# Designing a minibinder for an HMA domain-containing protein

The target is an HMA domain-containing protein from the Bacteroidota/Chlorobiota group.

Target sequence: MDVLVFKTNVKSKNALRDIQLQLSQIPDILKWNLDLADCDKVLRIETISLSAQKIIDILHTLGFQCEEL

Starting binder: SLKEKIQKRIIQSITKELLKKLRKAGLSDSEAIEIMIEALKELKKINTEHAKRAIKKLALSLGFNSKVASYIIEKGMQ

Predicted complex (target, then binder):
């Protein structure tokens, strides 16, 4: 199990719903959360072996900034 | 700058090894928090901003929330 942690610019509930739809299609994701109260809008993902780049690409496709911490 | 890139890499390497050790040690939350505070006190001597970022990543990787990560950084910066 790996933990991936990202800084994002996600700020809305609608964005969380879009992210949920994309992430729910990935079976290697065990758990995830995005902390809207955090100043870095941290996205935390528990995964079997998913690469950080795949998450970065997904958020970029949805129109968000995303960089691994 | 090359110096800053080297400092970042050193700090990342140290905190990556610390993550492995803390995951294996079976420590209480308070023990893990104290170790991270002490690590920040040492790592900030190399580069303050990279140390703060690395310690935040470490705390979040271990499952602590952002408030606890902020507490660790506050105490390590004192």
């Amino acid at each position: 199990m790996d933990v991936l942690v990202f800084k994002t610019n996600v700020k809305s509930k609608n964005a969380l719903r879009d992210i949920q739809l994309q992430l729910s299609q990935i079976p290697d994701i065990l758990k995830w959360n995005l902390d809207l109260a955090d100043c870095d809008k941290v996205l935390r993902i528990e995964t079997i072996s998913l690469s950080a780049q795949k998450i970065i690409d997904i958020l970029h496709t949805l129109g968000f900034q995303c960089e691994e911490l | 700058s090359l110096k800053e890139k080297i400092q970042k890499r050193i700090i990342q390497s140290i905190t990556k090894e610390l993550l492995k050790k803390l995951r294996k040690a079976g420590l209480s939350d308070s023990e893990a928090i104290e170790i991270m505070i002490e690590a920040l006190k040492e790592l900030k001597k190399i580069n303050t901003e990279h140390a703060k970022r690395a310690i935040k990543k470490l705390a979040l990787s271990l499952g602590f929330n952002s408030k606890v990560a902020s507490y660790i950084i506050e105490k390590g910066m004192q």

All structures and outcomes here are computed predictions, untested in the laboratory.

## Helix 3 and its neighbours

Would you expect R53A+G63S+S66Y to help the binder engage the target? No, predicted engagement is far worse, with no reliable pose. In the starting binder, R53 on helix 3 forms a salt bridge with target E67, hydrogen-bonds to the E68 backbone and rests against L69. Loop residue G63 grazes target R44, while S66 on helix 4 hydrogen-bonds to target D35 and D38. No single swap can be blamed.

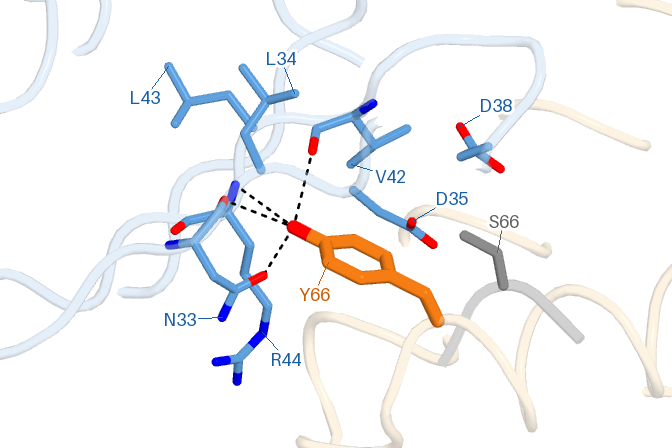
S66Y near target D35, D38 and R44, with the old side chain gray, the new one orange and target residues blue. Each close-up shows one of several predicted models, with close polar atoms joined by dashes; the discussion ignores those that don't recur across predictions.

Which direction does predicted binding move with R53S alone? Downward, and the pose becomes uncertain. Serine is short and uncharged, so it probably cannot replace arginine's reach to target E67 and L69.

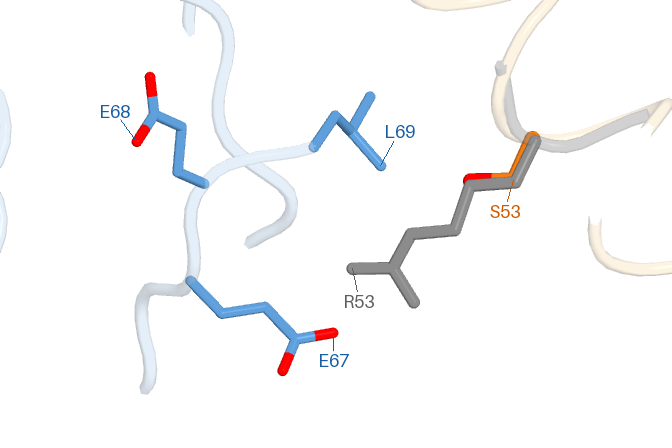
R53S beside target E67, E68 and L69.

How does L60Y alter recognition of the target? Predicted recognition improves, and this mutant becomes the parent sequence, the best so far. Leucine on helix 3 lies against target V5 and V42, its backbone hydrogen-bonded to R44. Tyrosine keeps these contacts and adds packing and hydrogen bonds with target D35 and D38, while binder S66 trades its hydrogen bond to D38 for a backbone one to D35. A ring tipped with a hydroxyl seems well suited to a spot where valines border aspartates.

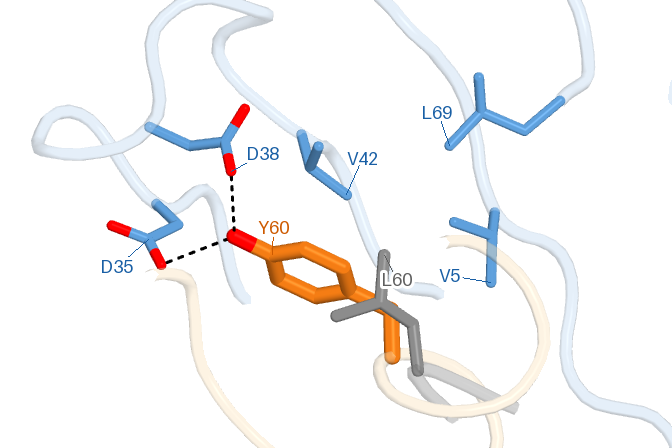
L60Y among target V5, D35, D38 and V42.

## Helix 1

Where does R23K land relative to the parent sequence? On par in the predictions, so R23 stays. Arginine only brushes target M1 and V3, and lysine makes no lasting contact, suggesting that this touch matters little.

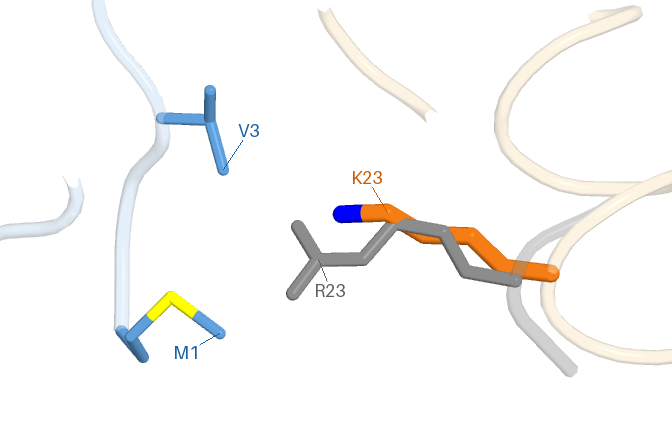
R23K near target M1 and V3.

## Helices 3 and 4

Would you expect R53Y+Y60L+S66Y to help? No, it should greatly hinder engagement, and no dependable pose emerges. The mutant gives up both the charge that pairs with target E67 and the hydroxyl that reaches target D35 and D38. Those losses could hide whatever S66Y does.

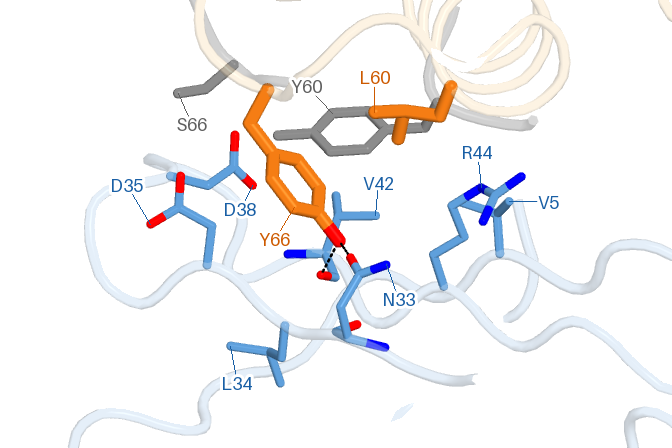
S66Y and Y60L near target V5, D35, D38 and V42.

Which way does modelled binding move with K57V+L62Y+S66K? Sharply downward, without a trustworthy pose. On helix 3, K57 pairs with target E68 and both hydrogen-bonds to and leans on L69, whereas L62 just skims target R44. Valine lacks lysine's charge and reach, but the swaps at 62 and 66 may also contribute.

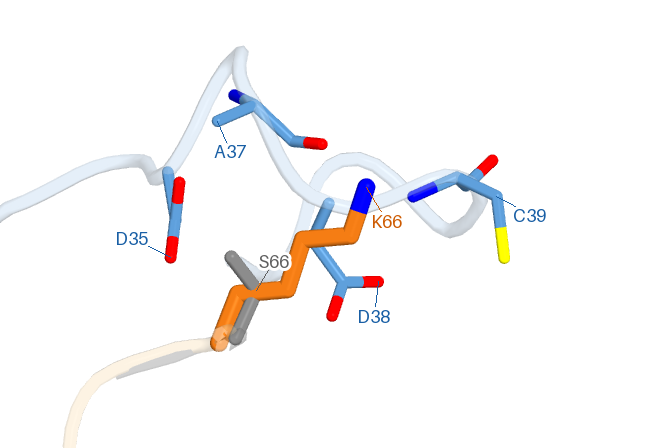
S66K, laid onto the earlier design's pose, near target D35, A37 and D38.

How does Y60R change recognition? Predicted recognition worsens greatly, and the binder finds no convincing pose. Arginine might seem a natural partner for target D35 and D38, but this position also covers target V5 and V42. A charged group is probably a poor fit over those hydrophobic side chains.

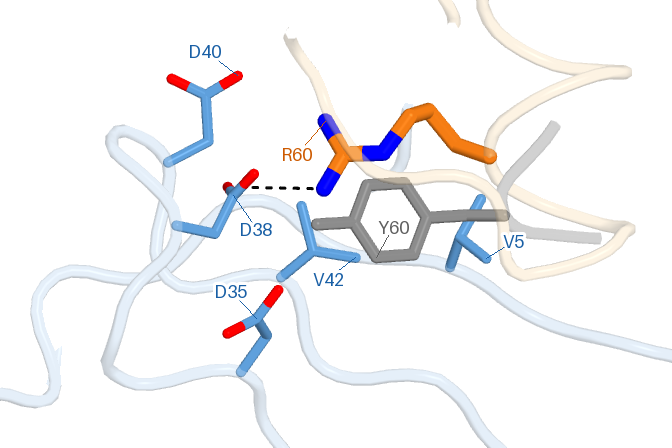
Y60R among target V5, D35, D38 and V42.

Where does S66Y land on its own? Above the parent sequence in the predictions, so it is carried forward. Tyrosine keeps serine's backbone hydrogen bond to target D35 and its contact with D38, and also packs against D35 and A37. The broader ring plausibly covers more of this target edge. The earlier mutants containing S66Y therefore probably suffered from their other swaps.

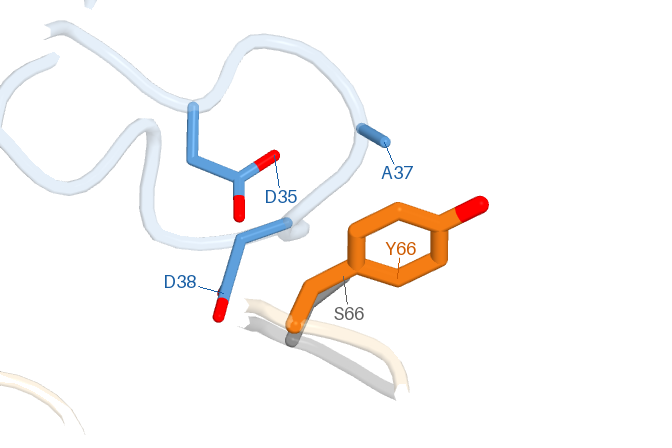
S66Y against target D35, A37 and D38.

Would you expect Y60P to aid engagement? No, predicted engagement is much poorer and the pose unresolved. Proline removes the ring and hydroxyl that serve the target's valines and aspartates. It may also distort helix 3 just where the backbone bonds to target R44.

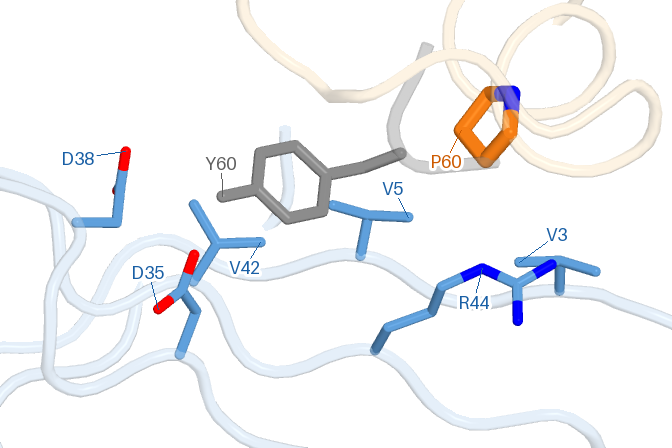
Y60P near target V5, D35, D38, V42 and R44.

Which direction does computed binding take with R23K+R53E+Y60F? Steeply downward, with no reliable pose. R23K made little difference earlier, which points to the other swaps. R53E brings a negative charge toward target E67, and Y60F keeps the ring but loses the hydroxyl that bonds to target D35 and D38. Their shares cannot be separated.

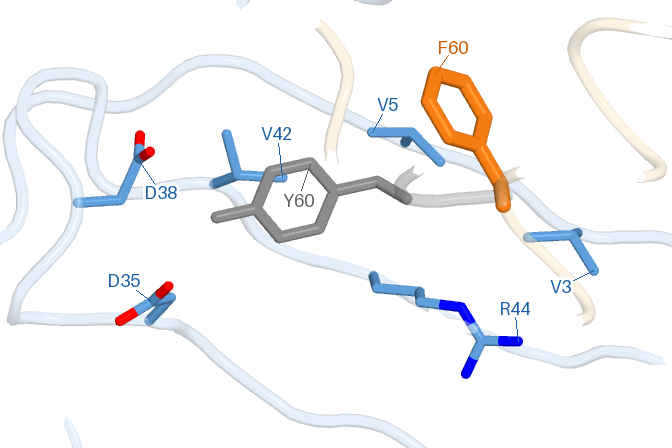
Y60F near target V5, D35, D38 and V42.

How does K57L affect recognition? It is predicted to become far worse, with the pose in doubt. In this parent sequence, K57 rests on target L69 and hydrogen-bonds to its backbone. Leucine offers a hydrophobic surface but no side-chain donor, so lysine's charged tip likely matters at this acidic end of the target.

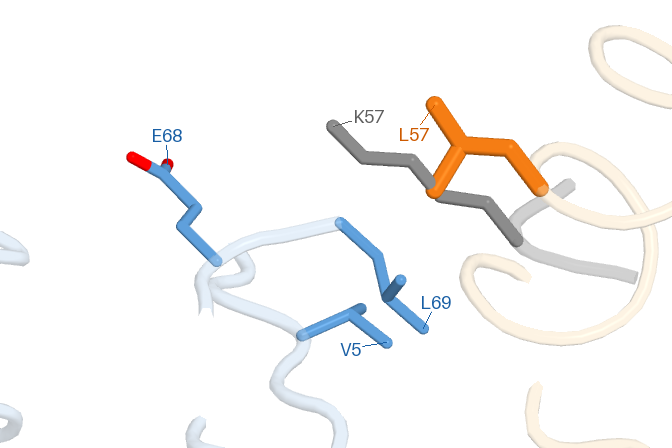
K57L beside target V5, E68 and L69.

## The binder's body and contact face

Where does T48V+V68I+K75E land relative to the parent sequence? Above it in the predictions, and all three swaps are kept. Position 48 is on helix 3, and 68 and 75 are on helix 4. None touches the target steadily before or after, so the contacts do not explain the gain.

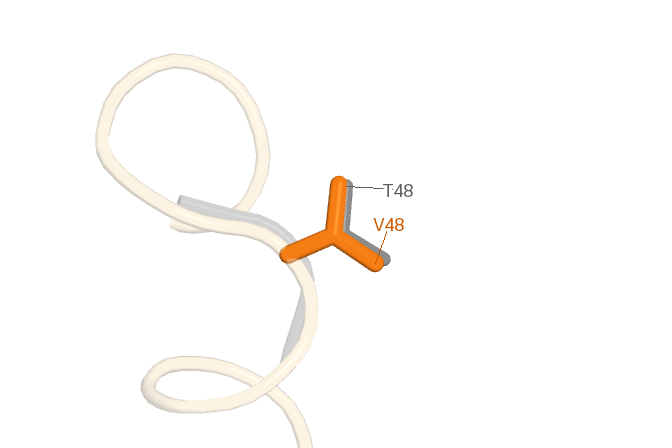
T48V, with no target residue close enough to draw.

Would you expect R53N+Y60M+G63D to help the binder engage? No, it should hinder engagement severely, and no credible pose remains. Asparagine cannot form a salt bridge with target E67, methionine lacks tyrosine's hydroxyl for target D35 and D38, and aspartate replaces a flexible loop glycine near target R44. Any of these could contribute.

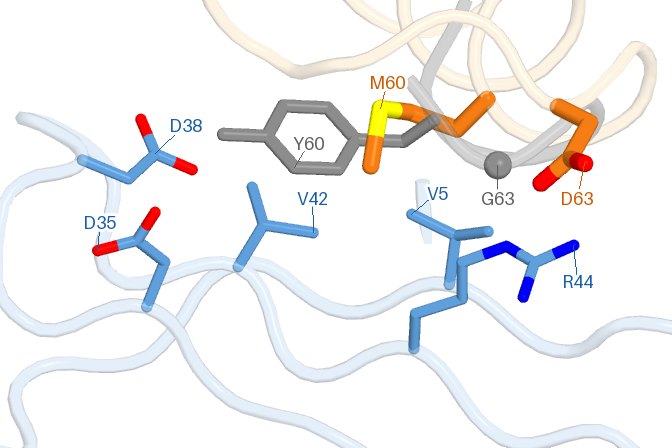
Y60M and G63D near target V5, D35, D38, V42 and R44.

Which way does predicted binding move with Q7E+K67E+A69S? Upward, and this mutant becomes the parent sequence. Binder positions 7 on helix 1 and 67 on helix 4 have no steady target contact with either residue. The new S69, also on helix 4, only grazes target D38. The contacts offer little explanation, and no one swap can take the credit.

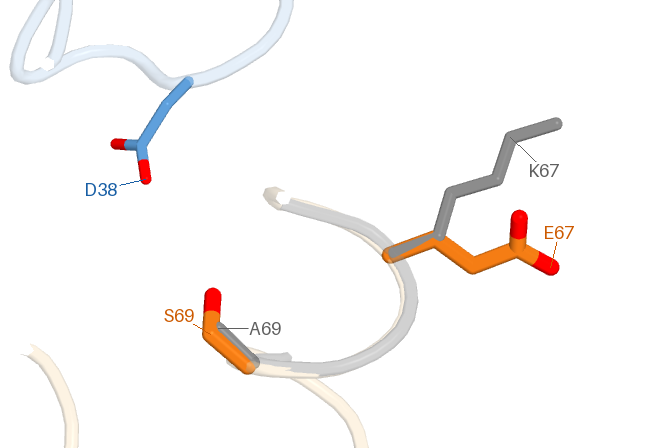
A69S and K67E, with target D38.

## Helix 4 and the target's acidic patches

How does Y66R alter recognition? Modelled recognition worsens greatly. Yet arginine keeps the backbone hydrogen bond to target D35 and the packing against A37 and D38, so the contacts leave the drop unexplained. It gains no salt bridge despite the nearby aspartates.

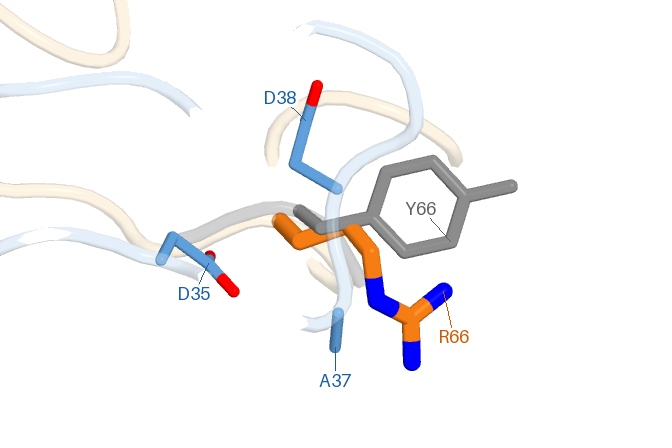
Y66R against target D35, A37 and D38.

Where does R53F+N65R+S69V land? Far below the parent sequence in the predictions. F53 still rests on target L69 but loses the salt bridge to E67 and the hydrogen bond to E68. In the binder's loop, R65 turns asparagine's faint touch on target D35 into a salt bridge and also packs against N33, while V69 drops serine's light contact with target D38.

Elsewhere, binder Y66 gains packing on target D35, but K57 loses its salt bridge to target E68 and Y60 its hydrogen bond to D35. The new interactions apparently cannot offset the lost ones, though no swap is isolated.

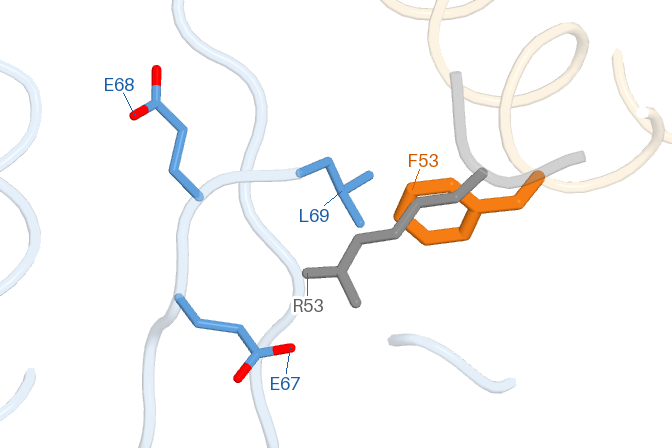
R53F beside target E67, E68 and L69.

Would you expect Y66S to help? No, it should hinder engagement, so tyrosine stays. Serine retains the backbone bond and adds a side-chain hydrogen bond to target D35, but no longer packs against A37. As with S66Y, the ring's coverage seems worth more than what serine offers.

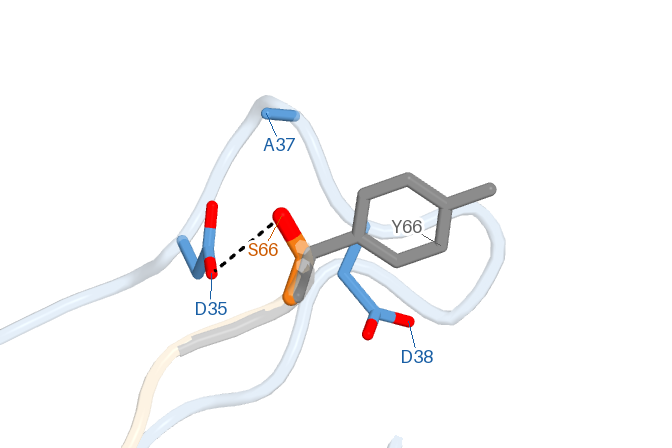
Y66S near target D35, A37 and D38.

## What this target wants

The best design carries Q7E+T48V+L60Y+Y66 in place of serine, together with K67E+V68I+A69S+K75E. It is predicted to bind far better than the starting binder, with a confidently modelled interface.

Final binder: SLKEKIEKRIIQSITKELLKKLRKAGLSDSEAIEIMIEALKELKKINVEHAKRAIKKLAYSLGFNYEISSYIIEEGMQ

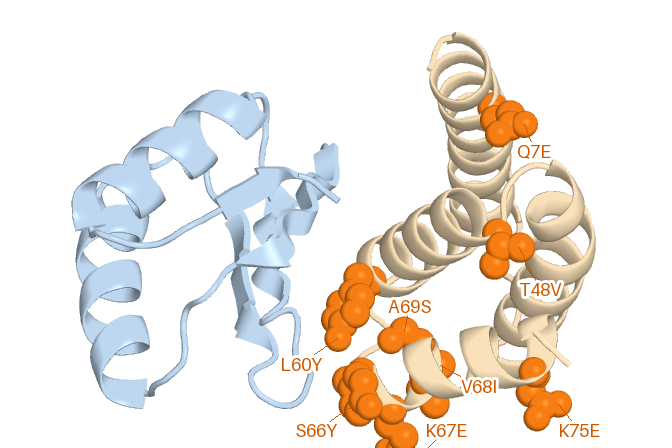
The final complex, with the target pale blue, the binder pale orange and side chains that differ from the start as orange spheres.

The predictions favor long, positively charged side chains on helix 3: R53 for target E67, and K57 for target E68 and L69. Binder K56, never swapped, pairs with target D38 and D40.

They also favor tyrosine at two binder positions. Y60 covers target V5 and V42 while hydrogen-bonding to D35 and D38, and its backbone and that of S61 bond to target R44. Y66 lies against target A37 and D38, with its backbone bonded to D35. Swaps outside these contacts can help too, though here only groups of them do.

The predictions argue against removing the charge at 53 or 57, placing proline at 60, or shrinking 66 to serine. They also disfavor arginine at 60 or 66, even though target aspartates lie close by.